The target is a bacterial small CPxCG-related zinc finger protein, or possibly one domain of it: MNGRELGGHVELLRLESRGVLDDLPCPACGADTVQVRYTNPFEGEYRVWFLCSRCDFRTRAQASGKPPHYTPERVDEELQEQDRR

The starting binder is a nanobody: QVQLQESGGGLVQAGGSLRLSCAASGTTAGIQLEGWYRQAPGKEREFVATITSGGIIDYADSVKGRFTISRDNAKNTVYLQMNSLKPEDTAVYYCAVVRIIYTAKRYWGQGTQVTVSS

Here is the predicted structure of the unmutated complex.
Amino acid sequence: MNGRELGGHVELLRLESRGVLDDLPCPACGADTVQVRYTNPFEGEYRVWFLCSRCDFRTRAQASGKPPHYTPERVDEELQEQDRR
Amino acid sequence: QVQLQESGGGLVQAGGSLRLSCAASGTTAGIQLEGWYRQAPGKEREFVATITSGGIIDYADSVKGRFTISRDNAKNTVYLQMNSLKPEDTAVYYCAVVRIIYTAKRYWGQGTQVTVSS
């Protein structure tokens, strides 16, 4: 991962950590169109997804426990099936 | 694989201070975000403070001016200095780190109890 990509990921994770889950800045297209969604593919395994609604940017972070702002309303069922493979 | 061990919790009277430590061991290269969260009985876990590898710090409004997050890179340890403690600060405090090499992964500690008596 190059330094620009790393900086973009760190910023998204910083914002999610403090509870900002909508209108996050997209590192690819620059619009404030990133939303947070969650998956829980296996018991005790969570992932945080960052999805841009303007471009095809998407990225994820894995977690060994529930993300700090997890809610069932933000679970994405389609991504959940993909994460289960 | 990162292992996290919290320490420094305990019982303290209102107005007192505690310093929490979170020591990271294992594969610690690539840690980019470190932070503290807390969960009181019957409540949802809440954000307390985070620090990025670049030095950007965020605090929850409820702790600003009373709590200070800091990092000692040589010891792979993040600290939370808690001053002017209030009974509402009573909770289990968890540290978390995010390690990024190719993909990001968040690791949690097991928690340390902080009890503030009135």

The site on the target combines a helical face (Leu6, Val10, Leu13, Arg14, Glu16, Ser17, Arg18), neighbouring strands (Val48 and Thr59 to Ala63) and a loop running through Pro68. All structures and effects on binding described here come from computation, with no experiment behind them. Swaps are always in the nanobody, whose residues are numbered sequentially rather than by an antibody scheme. Each mutant is built on the best design so far and compared with it.

What does p.Lys105Gln/p.Arg106Met do in CDR3?

Result: The mutant comes out far ahead in the prediction, and both swaps are kept. Arg106 forms a salt bridge with target Glu16 and a hydrogen bond with Ser17. Methionine gives these up and lies against target Val48, Ala61 and Ala63, a nonpolar patch that plausibly suits it better. Position 105 touches target Gln62 before and after, while framework Arg45 gains contact with target Pro68. The share of each swap cannot be separated here.

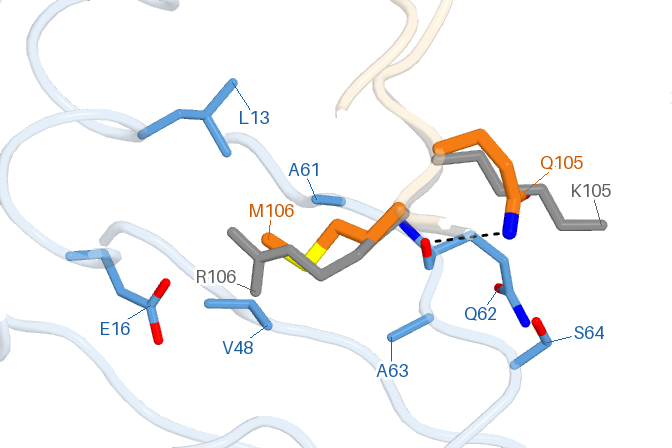
The swaps p.Lys105Gln/p.Arg106Met, with old side chains gray, new ones orange, and target residues including Glu16, Val48 and Gln62 blue. Each close-up shows one of several predicted models, with close polar atoms joined by dashes; the text counts only contacts that most of the models share.

How does p.Ala104Ile fare in the same loop?

Result: It is expected to enhance affinity and is carried forward. Like alanine, isoleucine touches target Leu13 and Ala61 and hydrogen-bonds to Gln62, backbone to backbone. Its larger side chain probably fills the space between helix and strand more fully. Binder Met106 also gains a backbone hydrogen bond to target Ser64.

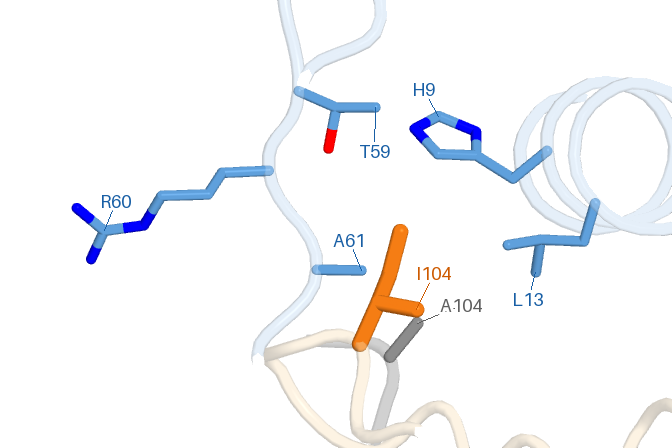
The swap p.Ala104Ile beside target His9, Leu13 and Ala61.

What follows from p.Ile100Phe/p.Ile104Glu, both in CDR3?

Result: This pair falls far behind in the prediction. Ile100 normally rests on target Met1, Leu6 and Leu13, and Ile104 on Leu13 and Ala61, but the mutant has no reliable modelled placement. A charge against nonpolar surface, a ring too bulky for its space, or both could be responsible.

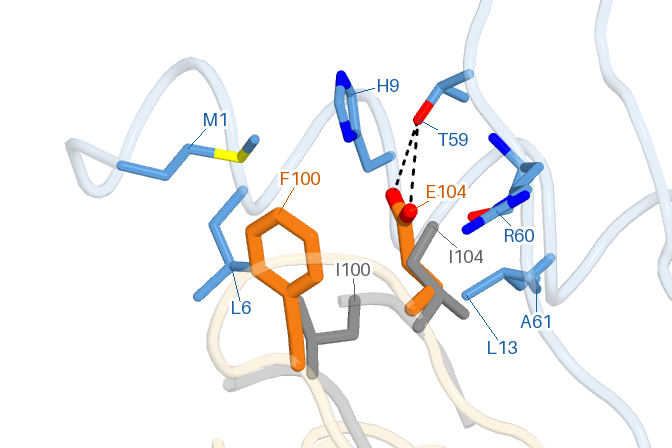
The swaps p.Ile100Phe/p.Ile104Glu with target Met1, Leu6, Leu13 and Ala61.

And p.Ile104Phe on its own?

Result: It is expected to reduce affinity sharply. No convincing complex emerges, so the ring's contacts are unknown. Since alanine is accommodated and isoleucine preferred, the space by target Leu13 and Ala61 seems to welcome hydrophobic bulk only within limits of size and shape.

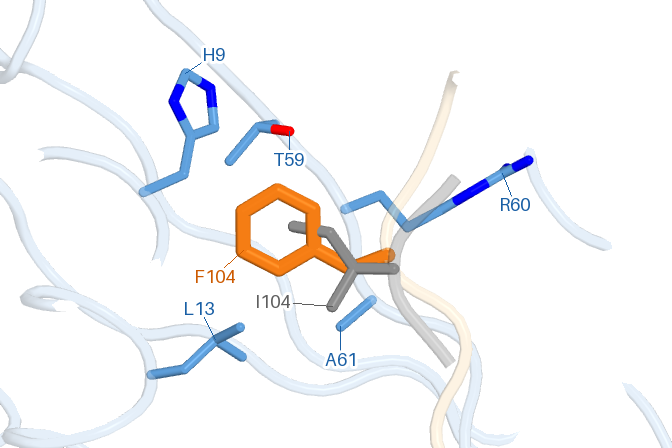
The swap p.Ile104Phe near target Leu13, Thr59 and Ala61.

What happens with p.Gln32Ser/p.Ile104Ala?

Result: The prediction puts this mutant far behind. Gln32, in CDR1, lies against target Leu6 and Val10, which serine may be too short to reach, although the mutant's position is too uncertain to check. Earlier designs form a modelled complex with Ala104, so suspicion falls on Ser32 or on the combination.

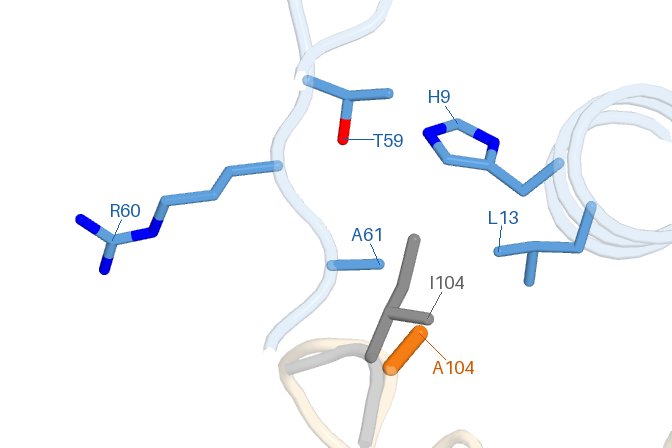
The p.Ile104Ala swap of this pair, with target Leu13 and Ala61.

How does p.Leu33Ile/p.Ile104Ala compare?

Result: It comes out behind in the prediction. In CDR1, Ile33 keeps leucine's contacts with target Leu13 and Arg14 and adds Val10. Ala104 still touches target Leu13 and Ala61, but binder Met106 loses its backbone hydrogen bonding to target Ser64. This resembles the earlier gain at 104 in reverse, making alanine the likelier cause.

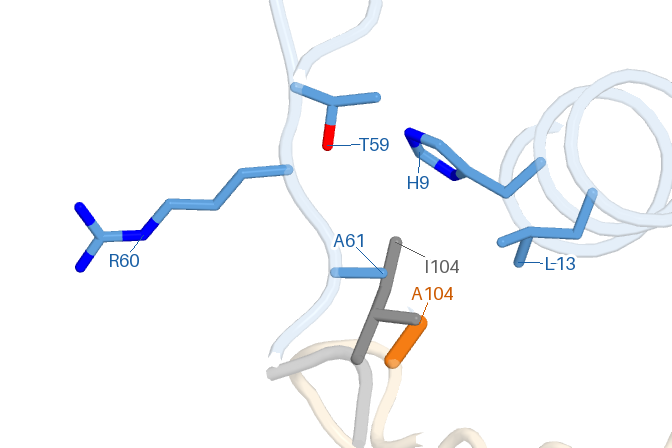
The swap p.Ile104Ala among target His9, Leu13, Arg60 and Ala61.

What is the effect of p.Asp58Trp/p.Met106Leu?

Result: A large reduction in affinity is expected, and the nanobody cannot be placed with confidence. Asp58, in CDR2, forms salt bridges with target Arg14 and Arg18, which tryptophan cannot replace. Leucine keeps position 106 nonpolar, but its branching might fit target Val48, Ala61 and Ala63 less well. Neither swap is tested alone.

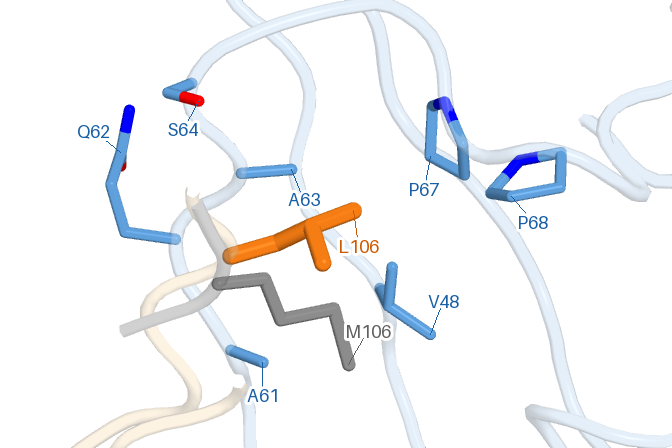
The swap p.Met106Leu, laid onto the earlier design's pose, with target Val48, Ala61 and Ala63.

What about p.Ile56Leu in CDR2?

Result: The mutant comes out about level in the prediction, so Ile56 stays. Both isomers lean on target Arg14, suggesting that this contact is fairly indifferent to where the side chain branches.

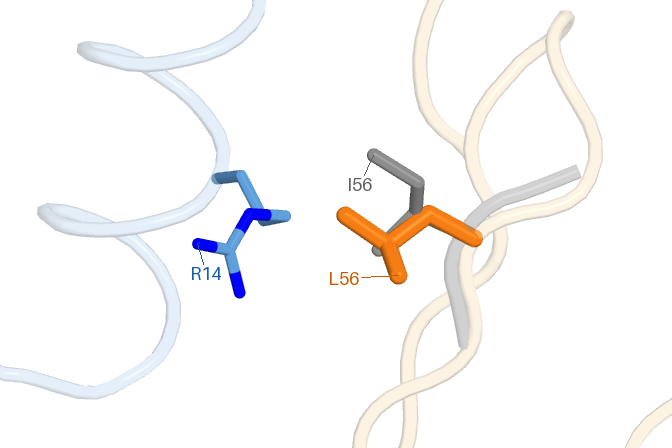
The swap p.Ile56Leu next to target Arg14.

Where does p.Leu33Ser leave the design?

Result: It lands far behind in the prediction, with no dependable bound arrangement. Leu33 covers target Leu13 and Arg14 in the middle of the helical face. Small, polar serine probably leaves that surface poorly covered, which argues for a substantial nonpolar side chain here.

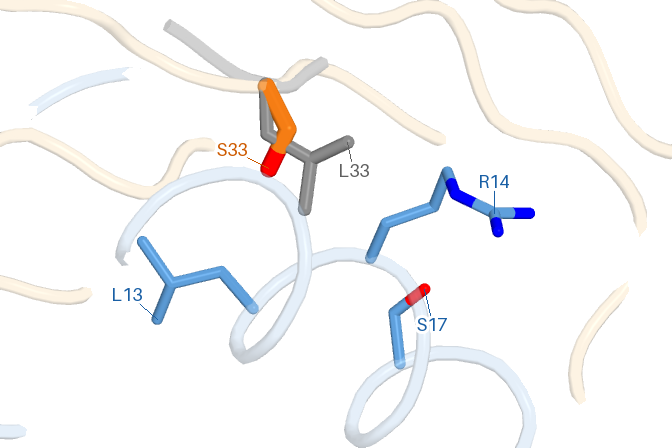
The swap p.Leu33Ser, overlaid on the earlier design's pose, with target Leu13, Arg14 and Ser17.

What comes of p.Leu33Ile/p.Ile101Gly?

Result: The pair is expected to enhance affinity, and both swaps join the best design so far. Ile33 again adds target Val10 to the contacts with Leu13 and Arg14. Position 101, in CDR3, has no lasting contact with the target as either residue, so contacts cannot explain any part it plays. Better coverage of the helix or a more flexible loop could each contribute.

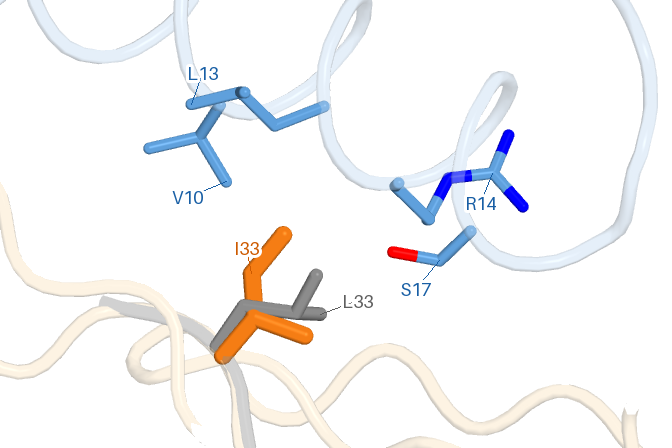
The swap p.Leu33Ile with target Val10, Leu13, Arg14 and Ser17.

How does CDR1 respond to p.Gln32Ala/p.Ile33Tyr?

Result: In the prediction, the mutant trails far behind and finds no well-defined position on the target. Alanine removes most of the side chain that meets target Leu6 and Val10, while tyrosine brings a large ring to the spot facing Val10, Leu13 and Arg14. A gap, crowding or both may be the cause.

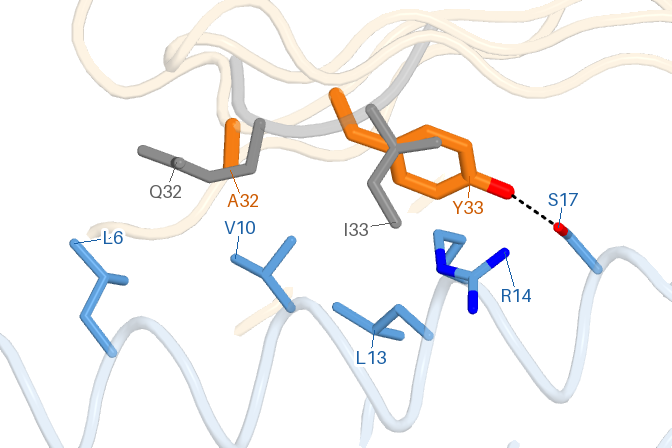
The swaps p.Gln32Ala/p.Ile33Tyr beside target Leu6, Val10, Leu13 and Arg14.

What does p.Ile33Val/p.Ile100Met change?

Result: It is expected to reduce affinity greatly. Both isoleucines touch target Leu13 and its neighbours, whereas the mutant yields no trustworthy complex. Valine is shorter and methionine is unbranched and flexible, yet both are nonpolar, so shape probably matters at one or both positions.

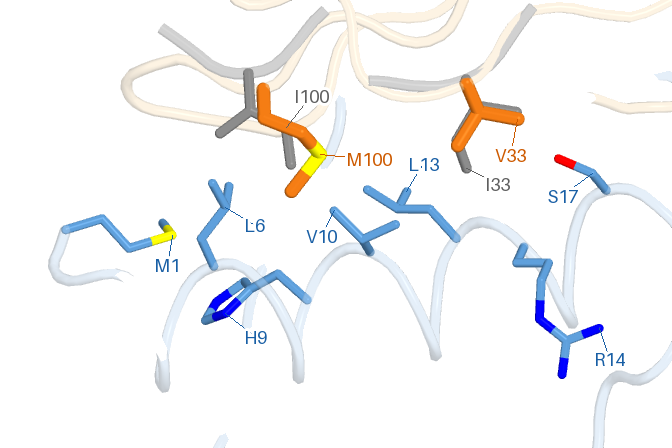
The swaps p.Ile33Val/p.Ile100Met, laid onto the earlier design's pose, with target Leu6, Val10 and Leu13.

How does p.Ile100Leu/p.Ile104Pro turn out?

Result: This mutant comes out far behind in the prediction, its placement unresolved. Proline lacks an amide hydrogen and restricts the backbone, so it may disrupt the pairing of position 104 with target Gln62. Leucine at 100 could also alter the fit against target Met1, Leu6 and Leu13.

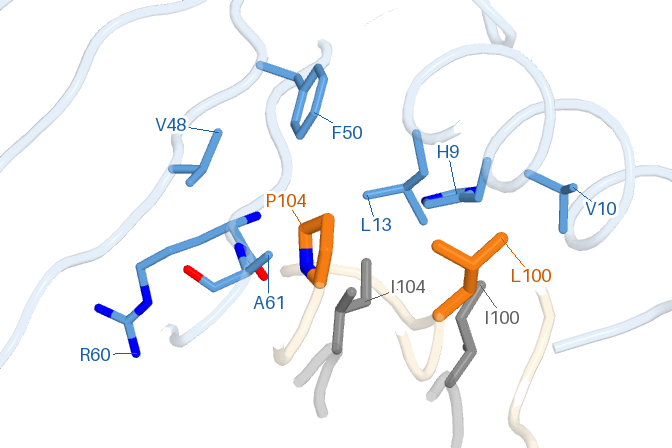
The swaps p.Ile100Leu/p.Ile104Pro, overlaid on the earlier design's pose, with target Val10, Leu13 and Ala61.

What if p.Ile104Ala/p.Met106Arg restores two starting residues?

Result: Affinity is expected to drop steeply. Arg106 regains target Glu16 and Ser17 but leaves Val48, Ala61 and Ala63, and Ala104 no longer reaches target Leu13. Binder Arg45, Val98 and Trp108 lose contact with target Pro68, Leu13 and Gly65, respectively. Backbone bonding to target Gln62 survives. Because binder Gln105 is still present, the loss supports the idea that nonpolar packing at 104 and 106 is worth more than the salt bridge, whose charges are costly to take out of water.

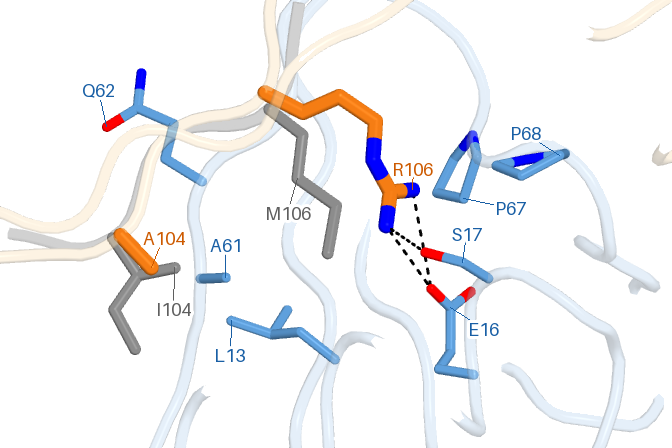
The swaps p.Ile104Ala/p.Met106Arg with target Leu13, Glu16, Ser17 and Ala61.

What does p.Asp58Tyr do by itself?

Result: The prediction leaves it far behind, without a credible bound structure. Tyrosine removes the negative charge that pairs with target Arg14 and Arg18 and adds a bulky ring. This single swap shows that the position is sensitive, though it does not distinguish charge from size.

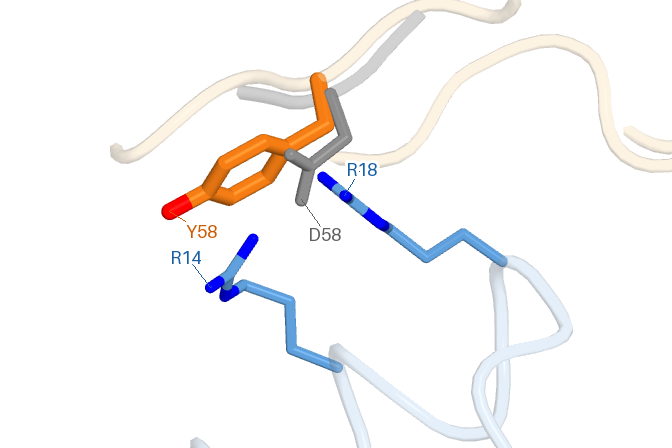
The swap p.Asp58Tyr, laid onto the earlier design's pose, with target Arg14 and Arg18.

How does CDR2 take p.Ile56Phe/p.Asp58Glu?

Result: Together the swaps are expected to reduce affinity severely, and the new contacts cannot be read reliably. Glutamate keeps the charge but is one carbon longer, perhaps misaligning it with target Arg14 and Arg18. Phenylalanine might also crowd that same Arg14, on which binder Ile56 rests.

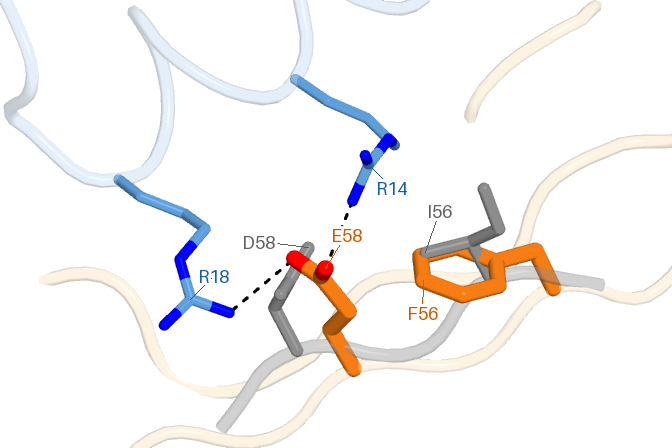
The swaps p.Ile56Phe/p.Asp58Glu beside target Arg14 and Arg18.

And the combination p.Asp58Glu/p.Ile104Ala?

Result: It comes out far behind in the prediction, with no settled placement. Alanine offers target Leu13 and Ala61 less surface, yet several other designs form a modelled complex with it. Glutamate therefore probably adds to the loss, suggesting that target Arg14 and Arg18 prefer aspartate's reach as well as its charge.

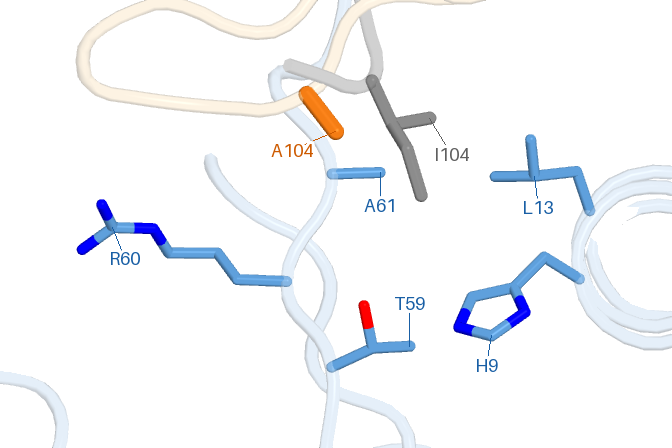
The p.Ile104Ala swap of this mutant, near target His9, Leu13 and Ala61.

The best design overall carries p.Leu33Ile/p.Ile101Gly/p.Ala104Ile/p.Lys105Gln/p.Arg106Met. It comes out far ahead of the start in the prediction, with a confidently modelled interface.

Its sequence is: QVQLQESGGGLVQAGGSLRLSCAASGTTAGIQIEGWYRQAPGKEREFVATITSGGIIDYADSVKGRFTISRDNAKNTVYLQMNSLKPEDTAVYYCAVVRIGYTIQMYWGQGTQVTVSS

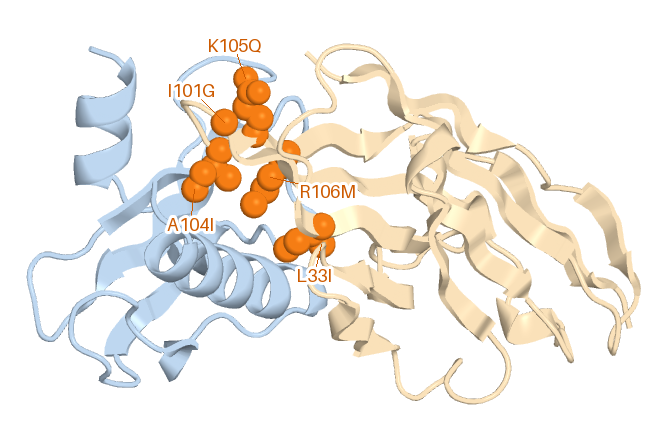
The whole final complex, with the target pale blue, the nanobody pale orange and the side chains that differ from the start as orange spheres.

What, then, does this target want from a binder?

The predictions favor closely fitted aliphatic side chains around target Leu13, supplied by isoleucines at binder positions 33, 100 and 104, with Gln32 against target Leu6 and Val10. Along the strands, they favor binder Met106 on target Val48, Ala61 and Ala63, with the backbones of 104 and 106 bonded to target Gln62. Target Arg14 and Arg18 are best matched by binder Asp58, with isoleucine or leucine at 56. Framework Tyr37, Arg45, Phe47 and Trp108 complete the interface around target Ser17, Arg18 and Pro68, although no mutant tests them.

Single swaps argue against serine at 33, tyrosine at 58 and phenylalanine at 104, and show alanine at 104 to be less favored than isoleucine. Paired swaps warn, less directly, against shortening Gln32, putting valine or tyrosine at 33, lengthening Asp58, replacing Ile100, placing glutamate or proline at 104, and returning to arginine at 106. Every mutant that introduces an aromatic ring falls far behind, so the predictions favor matching the shape of this surface over simply adding hydrophobic bulk.